Student: The target is a DUF3846 domain-containing protein from Mammaliicoccus: MAYLFYDENTQDFKKIEREENESNLELFYKHLNSNTVQIVMFKDGITAWVDENSLLTGNYSHVHYITEDGYTSSVVGNIIFTGTKGEDTADLTNEQIEYIKNKLKIDTMSIEEYLDKNKSEYNDGI

The starting nanobody, numbered sequentially along its chain, is: QVQLVESGGGLVQAGGSLRLSCAASGFTYYASASAWFRRAPGKEREFVAYIFSAVDIIEYTDSVKGRFTISRDHAKNTVSLQMNSLRPEDTAVYYCAKGYSTNPGNADYWGQGTRVTVSA

Backbone model:
Amino acid sequence: MAYLFYDENTQDFKKIEREENESNLELFYKHLNSNTVQIVMFKDGITAWVDENSLLTGNYSHVHYITEDGYTSSVVGNIIFTGTKGEDTADLTNEQIEYIKNKLKIDTMSIEEYLDKNKSEYNDGI
Amino acid sequence: QVQLVESGGGLVQAGGSLRLSCAASGFTYYASASAWFRRAPGKEREFVAYIFSAVDIIEYTDSVKGRFTISRDHAKNTVSLQMNSLRPEDTAVYYCAKGYSTNPGNADYWGQGTRVTVSA
């Protein structure tokens, strides 16, 4: 069992796992190209890990709108999904992997599309 | 609505011990980071201790290493700070904080504080 990595450029899921003697934090920093991460939580103990500073540093090329049961969250950049056991990170179960792939609706757009959409909305308000 | 309530502060002589506790209520997020900060009279708030179990982090500011121990009890939804070998310079209001970031300064929720006074 493993974690899921969502690559912002390919928009594909990959299973990832820690190497020998690798901490979760080292794995997250490596795949998110980051030195500070944060979480967004979903149902059933599913946690998404993202770079905390992407909007400040520009460490992203895509914006994701993630809809769960009609409620939408937004994140940018690469994403790591993990399970949870108590307050600890756990491997995803097969049920959680299917939930992420089939129940979370991930609508990804490039930063260029995002800026163009928001520029239009902003200019309409002027 | 999340509320963080600290307890266990008080007056203690140098060399003594106190155990601070932070209870969270209305909290729906279990995979979170918890921290203790303190503000001494006339000083800015400073980091004391941090725990984020999801990424196996426990950190302390240098002046408290070996004397203070942060811990949490997931079942009780509490975070504790065991303070041993207390010194007058540990006198401060101690704040519990919780968040979702590996940066303890970016906490989303803060308690009201509990006062610790260490007399010479």
């Amino acid at each position: 069992m493993a974690y899921l990595f969502y690559d912002e450029n390919t928009q594909d899921f990959k299973k990832i796992e820690r190497e020998e003697n690798e901490s979760n934090l080292e794995l997250f920093y490596k795949h998110l190209n980051s030195n500070t991460v944060q979480i967004v939580m979903f149902k059933d103990g599913i946690t998404a890990w993202v770079d905390e500073n992407s909007l400040l540093t520009g460490n992203y090329s895509h914006v994701h709108y993630i809809t769960e049961d009609g409620y939408t969250s937004s994140v940018v950049g690469n994403i790591i999904f993990t399970g949870t056991k108590g307050e600890d990170t756990a491997d995803l179960t097969n049920e959680q992997i299917e939930y992420i792939k089939n129940k979370l609706k991930i609508d990804t757009m490039s930063i260029e599309e995002y800026l163009d959409k928001n520029k239009s909305e902003y200019n309409d308000g002027i | 609505q999340v509320q963080l309530v600290e307890s266990g502060g008080g007056l203690v002589q140098a060399g003594g011990s106190l155990r601070l506790s932070c209870a969270a209520s209305g909290f729906t997020y279990y995979a979170s980071a918890s921290a203790w900060f303190r503000r001494a009279p006339g000083k800015e708030r400073e980091f004391v201790a941090y725990i984020f179990s999801a990424v196996d982090i426990i950190e302390y500011t240098d002046s408290v290493k070996g004397r203070f121990t942060i811990s949490r009890d997931h079942a009780k939804n509490t975070v504790s700070l065991q303070m041993n070998s207390l010194r007058p310079e540990d006198t401060a209001v101690y704040y519990c904080a919780k968040g979702y970031s590996t940066n303890p300064g970016n906490a989303d929720y803060w308690g009201q504080g509990t006062r610790v006074t260490v007399s010479a």

Every structure here, and every gain, loss or lack of change in binding, is computed rather than measured.

True or false: A54G, in CDR2, would cost the binder some of its binding.

Tutor: True; the predicted loss is large. A54 rests against target W49, and its backbone hydrogen-bonds to target E87 and T89. With glycine, no reliable binding mode emerges. Removing the methyl group probably sacrifices packing and loosens the backbone that makes those bonds.

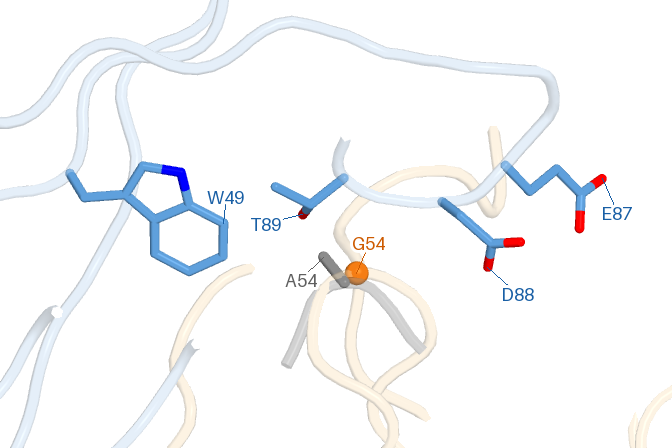
A54G, with the old side chain in gray, the new residue in orange, and target W49, E87, D88 and T89 in blue. Here and below, any dashes link polar atoms that lie close in one sampled model; some don't hold up in repeat predictions, and the text doesn't count them.

Student: In which direction does T28N, in CDR1, shift affinity?

Tutor: Neither; predicted affinity is about unchanged. Threonine only grazes target M41, whereas asparagine packs against it, and binder T102 gains packing with target V37. The added contacts bring no evident benefit, so the starting design remains the incumbent.

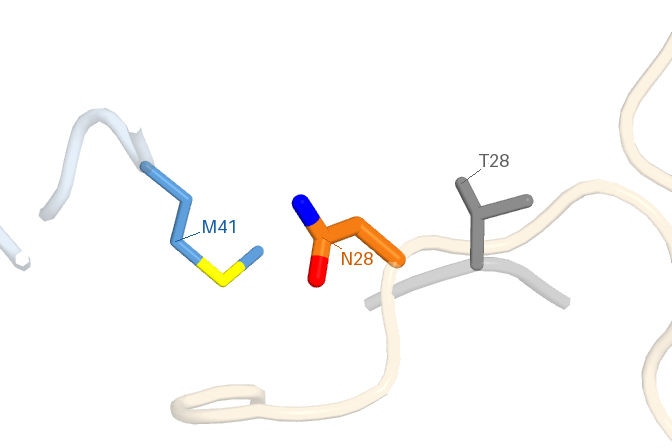
T28N beside target M41.

Student: Is F52S, in CDR2, likely to harm binding?

Tutor: Yes, it is predicted to be very harmful. F52 lies against target W49, and the serine variant cannot be placed with confidence. A small polar side chain presumably cannot replace the contact between two aromatic rings.

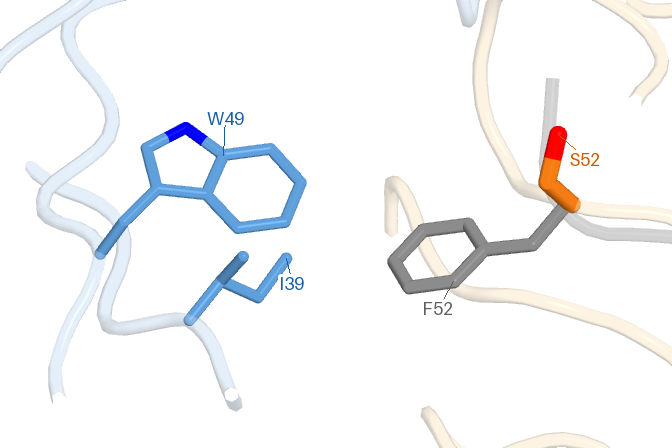
F52S laid onto the incumbent's pose, near target I39 and W49.

Student: True or false: D56Y, in the same loop, would cost some binding.

Tutor: True, modelled binding weakens. D56 has no consistent contact with the target, yet the tyrosine variant lacks a dependable pose. The contacts do not explain this loss.

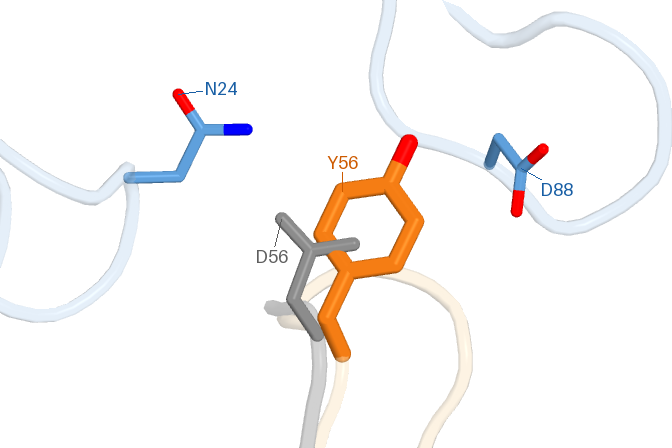
D56Y with target N24 and D88.

Student: Which way does the CDR1 mutation Y29L move affinity?

Tutor: Neither way; computed affinity stays about level. Binder Y29 leans on target M41, while leucine finds no lasting partner and the nanobody docks differently. With the pose changed, the tie does not show that leucine does tyrosine's job. The incumbent keeps Y29.

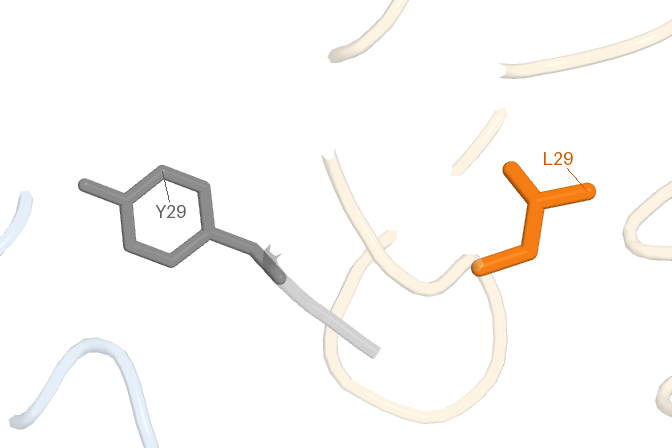
Y29L, with the old binder laid onto the new pose.

Student: Is A31V, also in CDR1, likely to be harmful?

Tutor: No, it is predicted to help. Alanine only brushes target I39, M41, T84 and E87, while valine packs against I39, T84 and E87. Elsewhere, binder S101 gains packing with target Q38, and binder R72 loses its packing with target E87. Valine's extra methyl groups seem to fill space that alanine leaves open. The A31V variant becomes the incumbent.

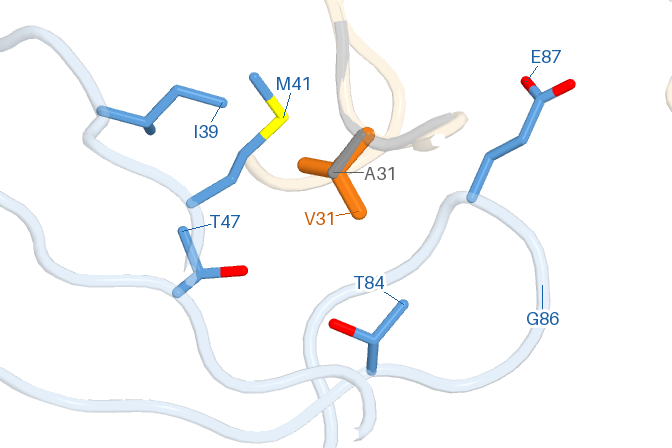
A31V among target I39, M41, T84 and E87.

Student: True or false: adding Y30F next door would cost some binding.

Tutor: False; binding is expected to hold. Either ring makes only glancing contact with target E87, so the hydroxyl appears to contribute little. Binder S101 loses its packing with target Q38 at no apparent cost. The mutation is not carried forward.

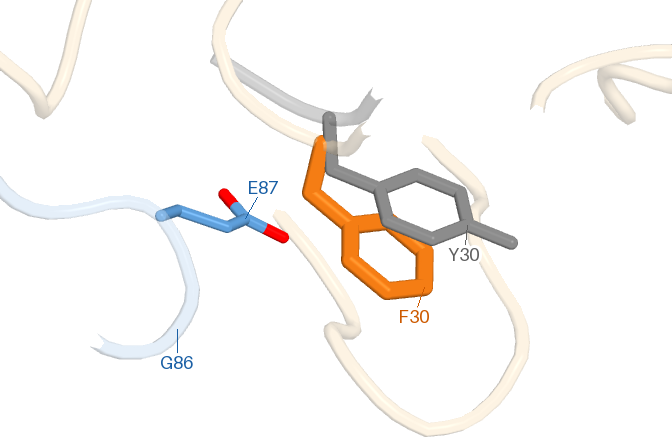
Y30F near target G86 and E87.

Student: In which direction does V31L shift affinity?

Tutor: Downward; predicted affinity drops. Leucine still meets target T84 and E87 and adds T47 and D88, but it gives up valine's contact with I39. Since alanine also does worse than valine, this site seems to reward a compact branched shape that fits against target I39. V31 stays.

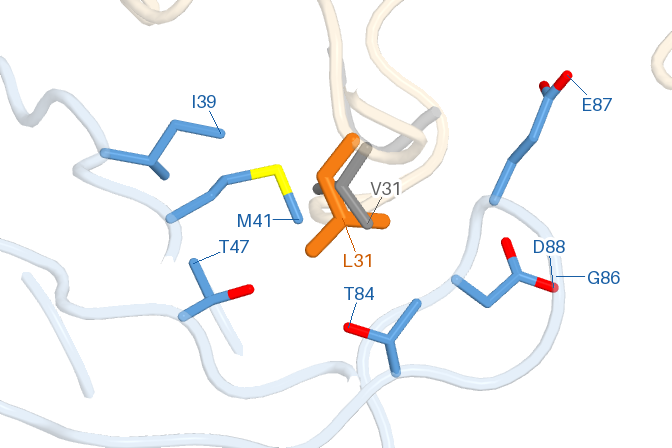
V31L among target I39, T47, T84, E87 and D88.

Student: Is F52N likely to hurt binding?

Tutor: Yes, severely, according to the prediction. The ring that meets target W49 is gone, and no convincing complex forms. Asparagine is larger than serine and also fares badly, which suggests that the position needs a broad hydrophobic surface.

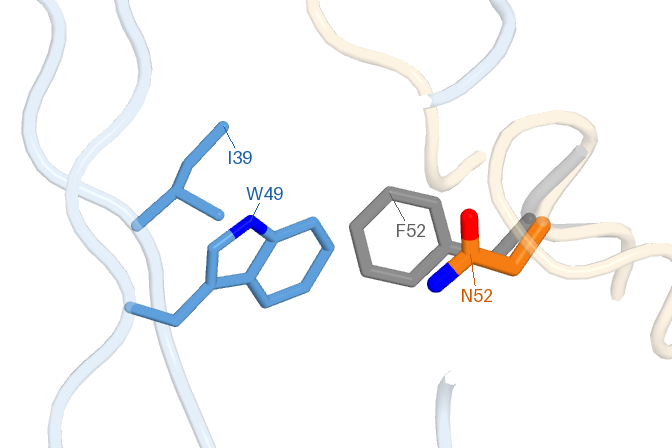
F52N laid onto the incumbent's pose, beside target I39 and W49.

Student: True or false: S101N, in CDR3, would weaken binding.

Tutor: True, and the computed loss is large. S101 hydrogen-bonds to target E52 and sits against target Q38, while the variant has no trustworthy pose. Asparagine can form hydrogen bonds too, but its bulkier amide may not fit where the short hydroxyl does.

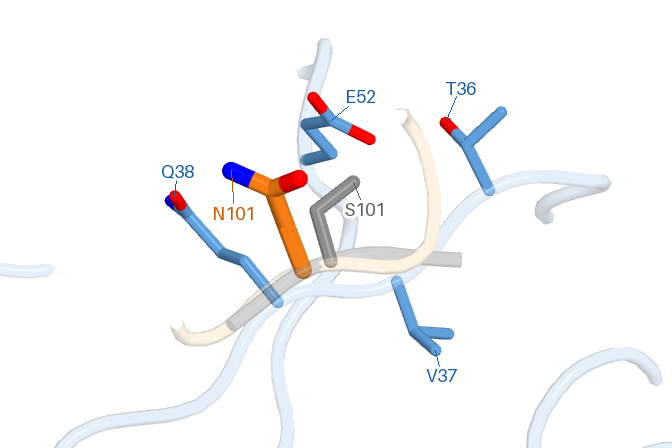
S101N with target T36, V37, Q38 and E52.

Student: Where does the neighbouring mutation T102V send affinity?

Tutor: Steeply downward, in the prediction. T102 hydrogen-bonds to the target's Y29 and to the backbone of target V37, and it also pairs with V37 backbone to backbone. With valine, the binder's placement becomes uncertain. Valine has nearly the same shape but a methyl in place of the hydroxyl, so lost side-chain hydrogen bonding is the likely cause.

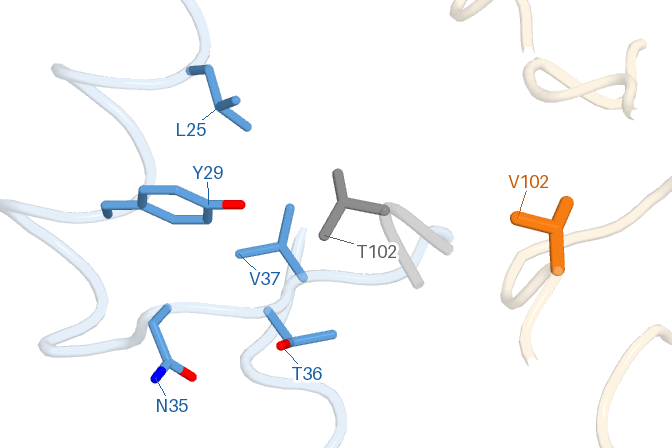
T102V laid onto the incumbent's pose, near target L25, Y29, T36 and V37.

Student: Is Y29I in the binder likely to be harmful?

Tutor: Yes, predicted binding is weaker. Like leucine, isoleucine loses tyrosine's packing with target M41, makes no stable contact of its own and comes with a different pose. The contacts do not say why this step loses ground when the leucine step, made before A31V, does not.

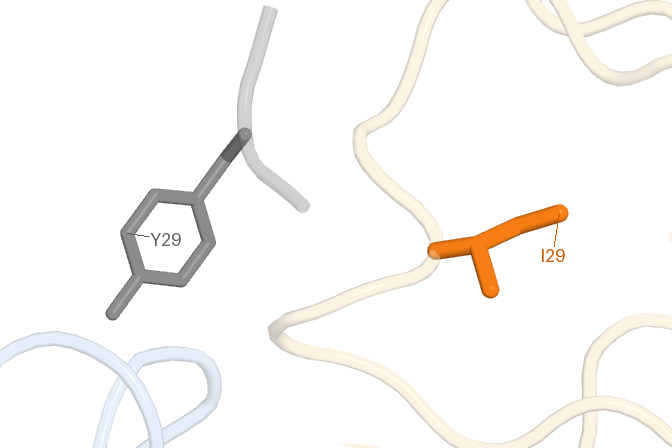
Y29I, with the old binder laid onto the new pose.

Student: True or false: N106R, in CDR3, would cost some binding.

Tutor: False; the binder is predicted to gain. Asparagine touches target E52 and hydrogen-bonds to it, whereas arginine forms a salt bridge with it. Binder F52 also picks up target I39, while binder S101 loses its packing with target Q38. Pairing a positive charge with the glutamate plausibly explains the gain. N106R joins A31V in the incumbent.

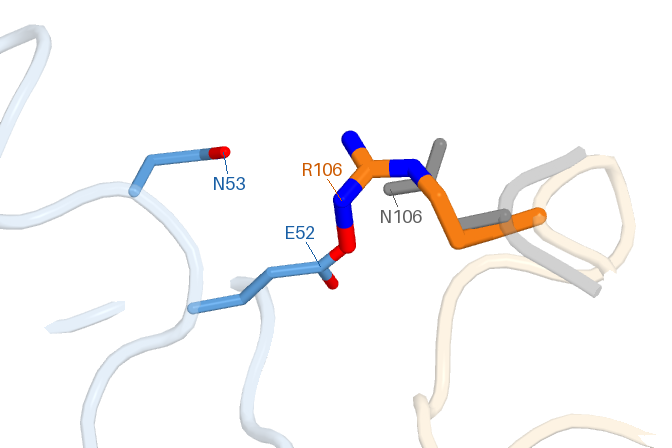
N106R beside target E52 and N53.

Student: In which direction does A54N move affinity?

Tutor: Downward; modelled affinity falls sharply. Alanine's packing with target W49 and backbone bonds to target E87 and T89 give way to no credible binding mode. Asparagine may be too large or too polar here, while glycine offers too little, which points to a snug site suited to a methyl group.

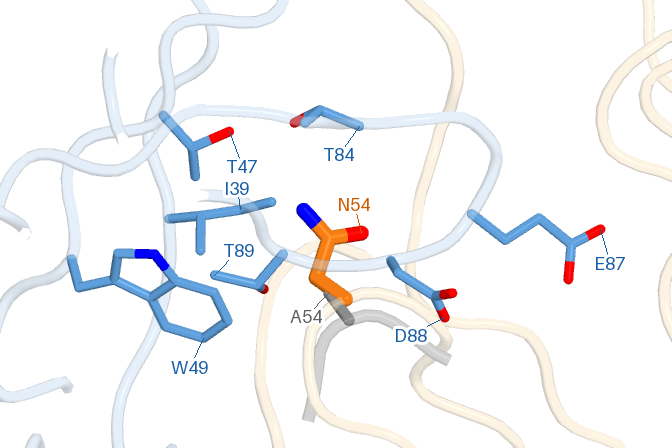
A54N among target W49, T84, E87 and T89.

Student: Is Y29W in the binder likely to harm binding?

Tutor: No, it is expected to be beneficial. In the incumbent, tyrosine lies against target M41 and F42, while tryptophan lies against V40 and M41. Both aromatic residues hold on to M41, unlike leucine and isoleucine, and the broader indole may cover this hydrophobic stretch better. Y29W is carried forward.

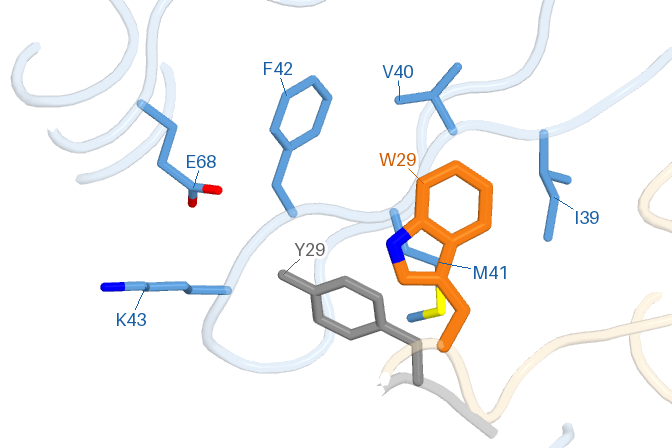
Y29W beside target V40, M41 and F42.

Student: Which design comes out best overall?

Tutor: The one combining Y29W, A31V and N106R. It is predicted to bind far better than the start, with moderate confidence in the modelled interface. Its sequence is: QVQLVESGGGLVQAGGSLRLSCAASGFTWYVSASAWFRRAPGKEREFVAYIFSAVDIIEYTDSVKGRFTISRDHAKNTVSLQMNSLRPEDTAVYYCAKGYSTNPGRADYWGQGTRVTVSA

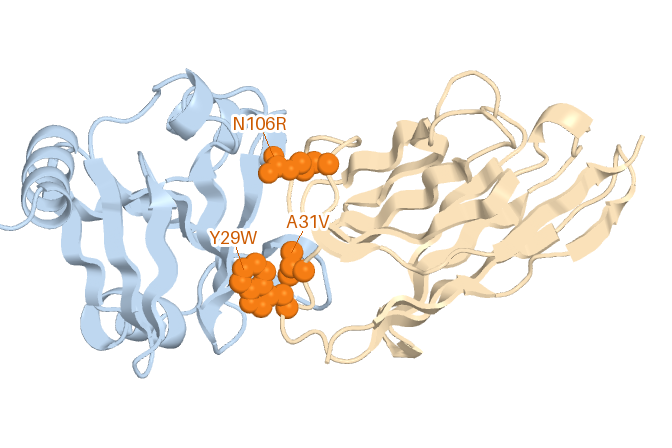
The final complex, with the target pale blue, the binder pale orange, and the side chains of binder W29, V31 and R106 as orange spheres.

Student: What does this target want from a binder?

Tutor: The predictions favor well-fitted hydrophobic side chains over the target's strands. In CDR1, that means a large aromatic at 29 for target V40 and M41, and valine at 31 for target I39, M41 and T84. In CDR2, it means phenylalanine at 52 and alanine at 54 against target W49, with V55 and I57 reaching the target's helix at L25.

They also favor polar partners for the target's glutamates. Binder S101 and R106 engage E52, while framework residues R72 and H74 engage E87. CDR3 residues Y100 and T102 pair with the target's backbone at I39 and V37, and position 102 appears to need its hydroxyl. The roles of binder positions 55, 57, 72, 74 and 100 rest on modelled contacts alone, since no step varies them.

The predictions disfavor small polar residues at 52, glycine or asparagine at 54, asparagine at 101 and valine at 102 most strongly. Isoleucine at 29, leucine at 31 and tyrosine at 56 carry smaller expected costs, but are also best avoided.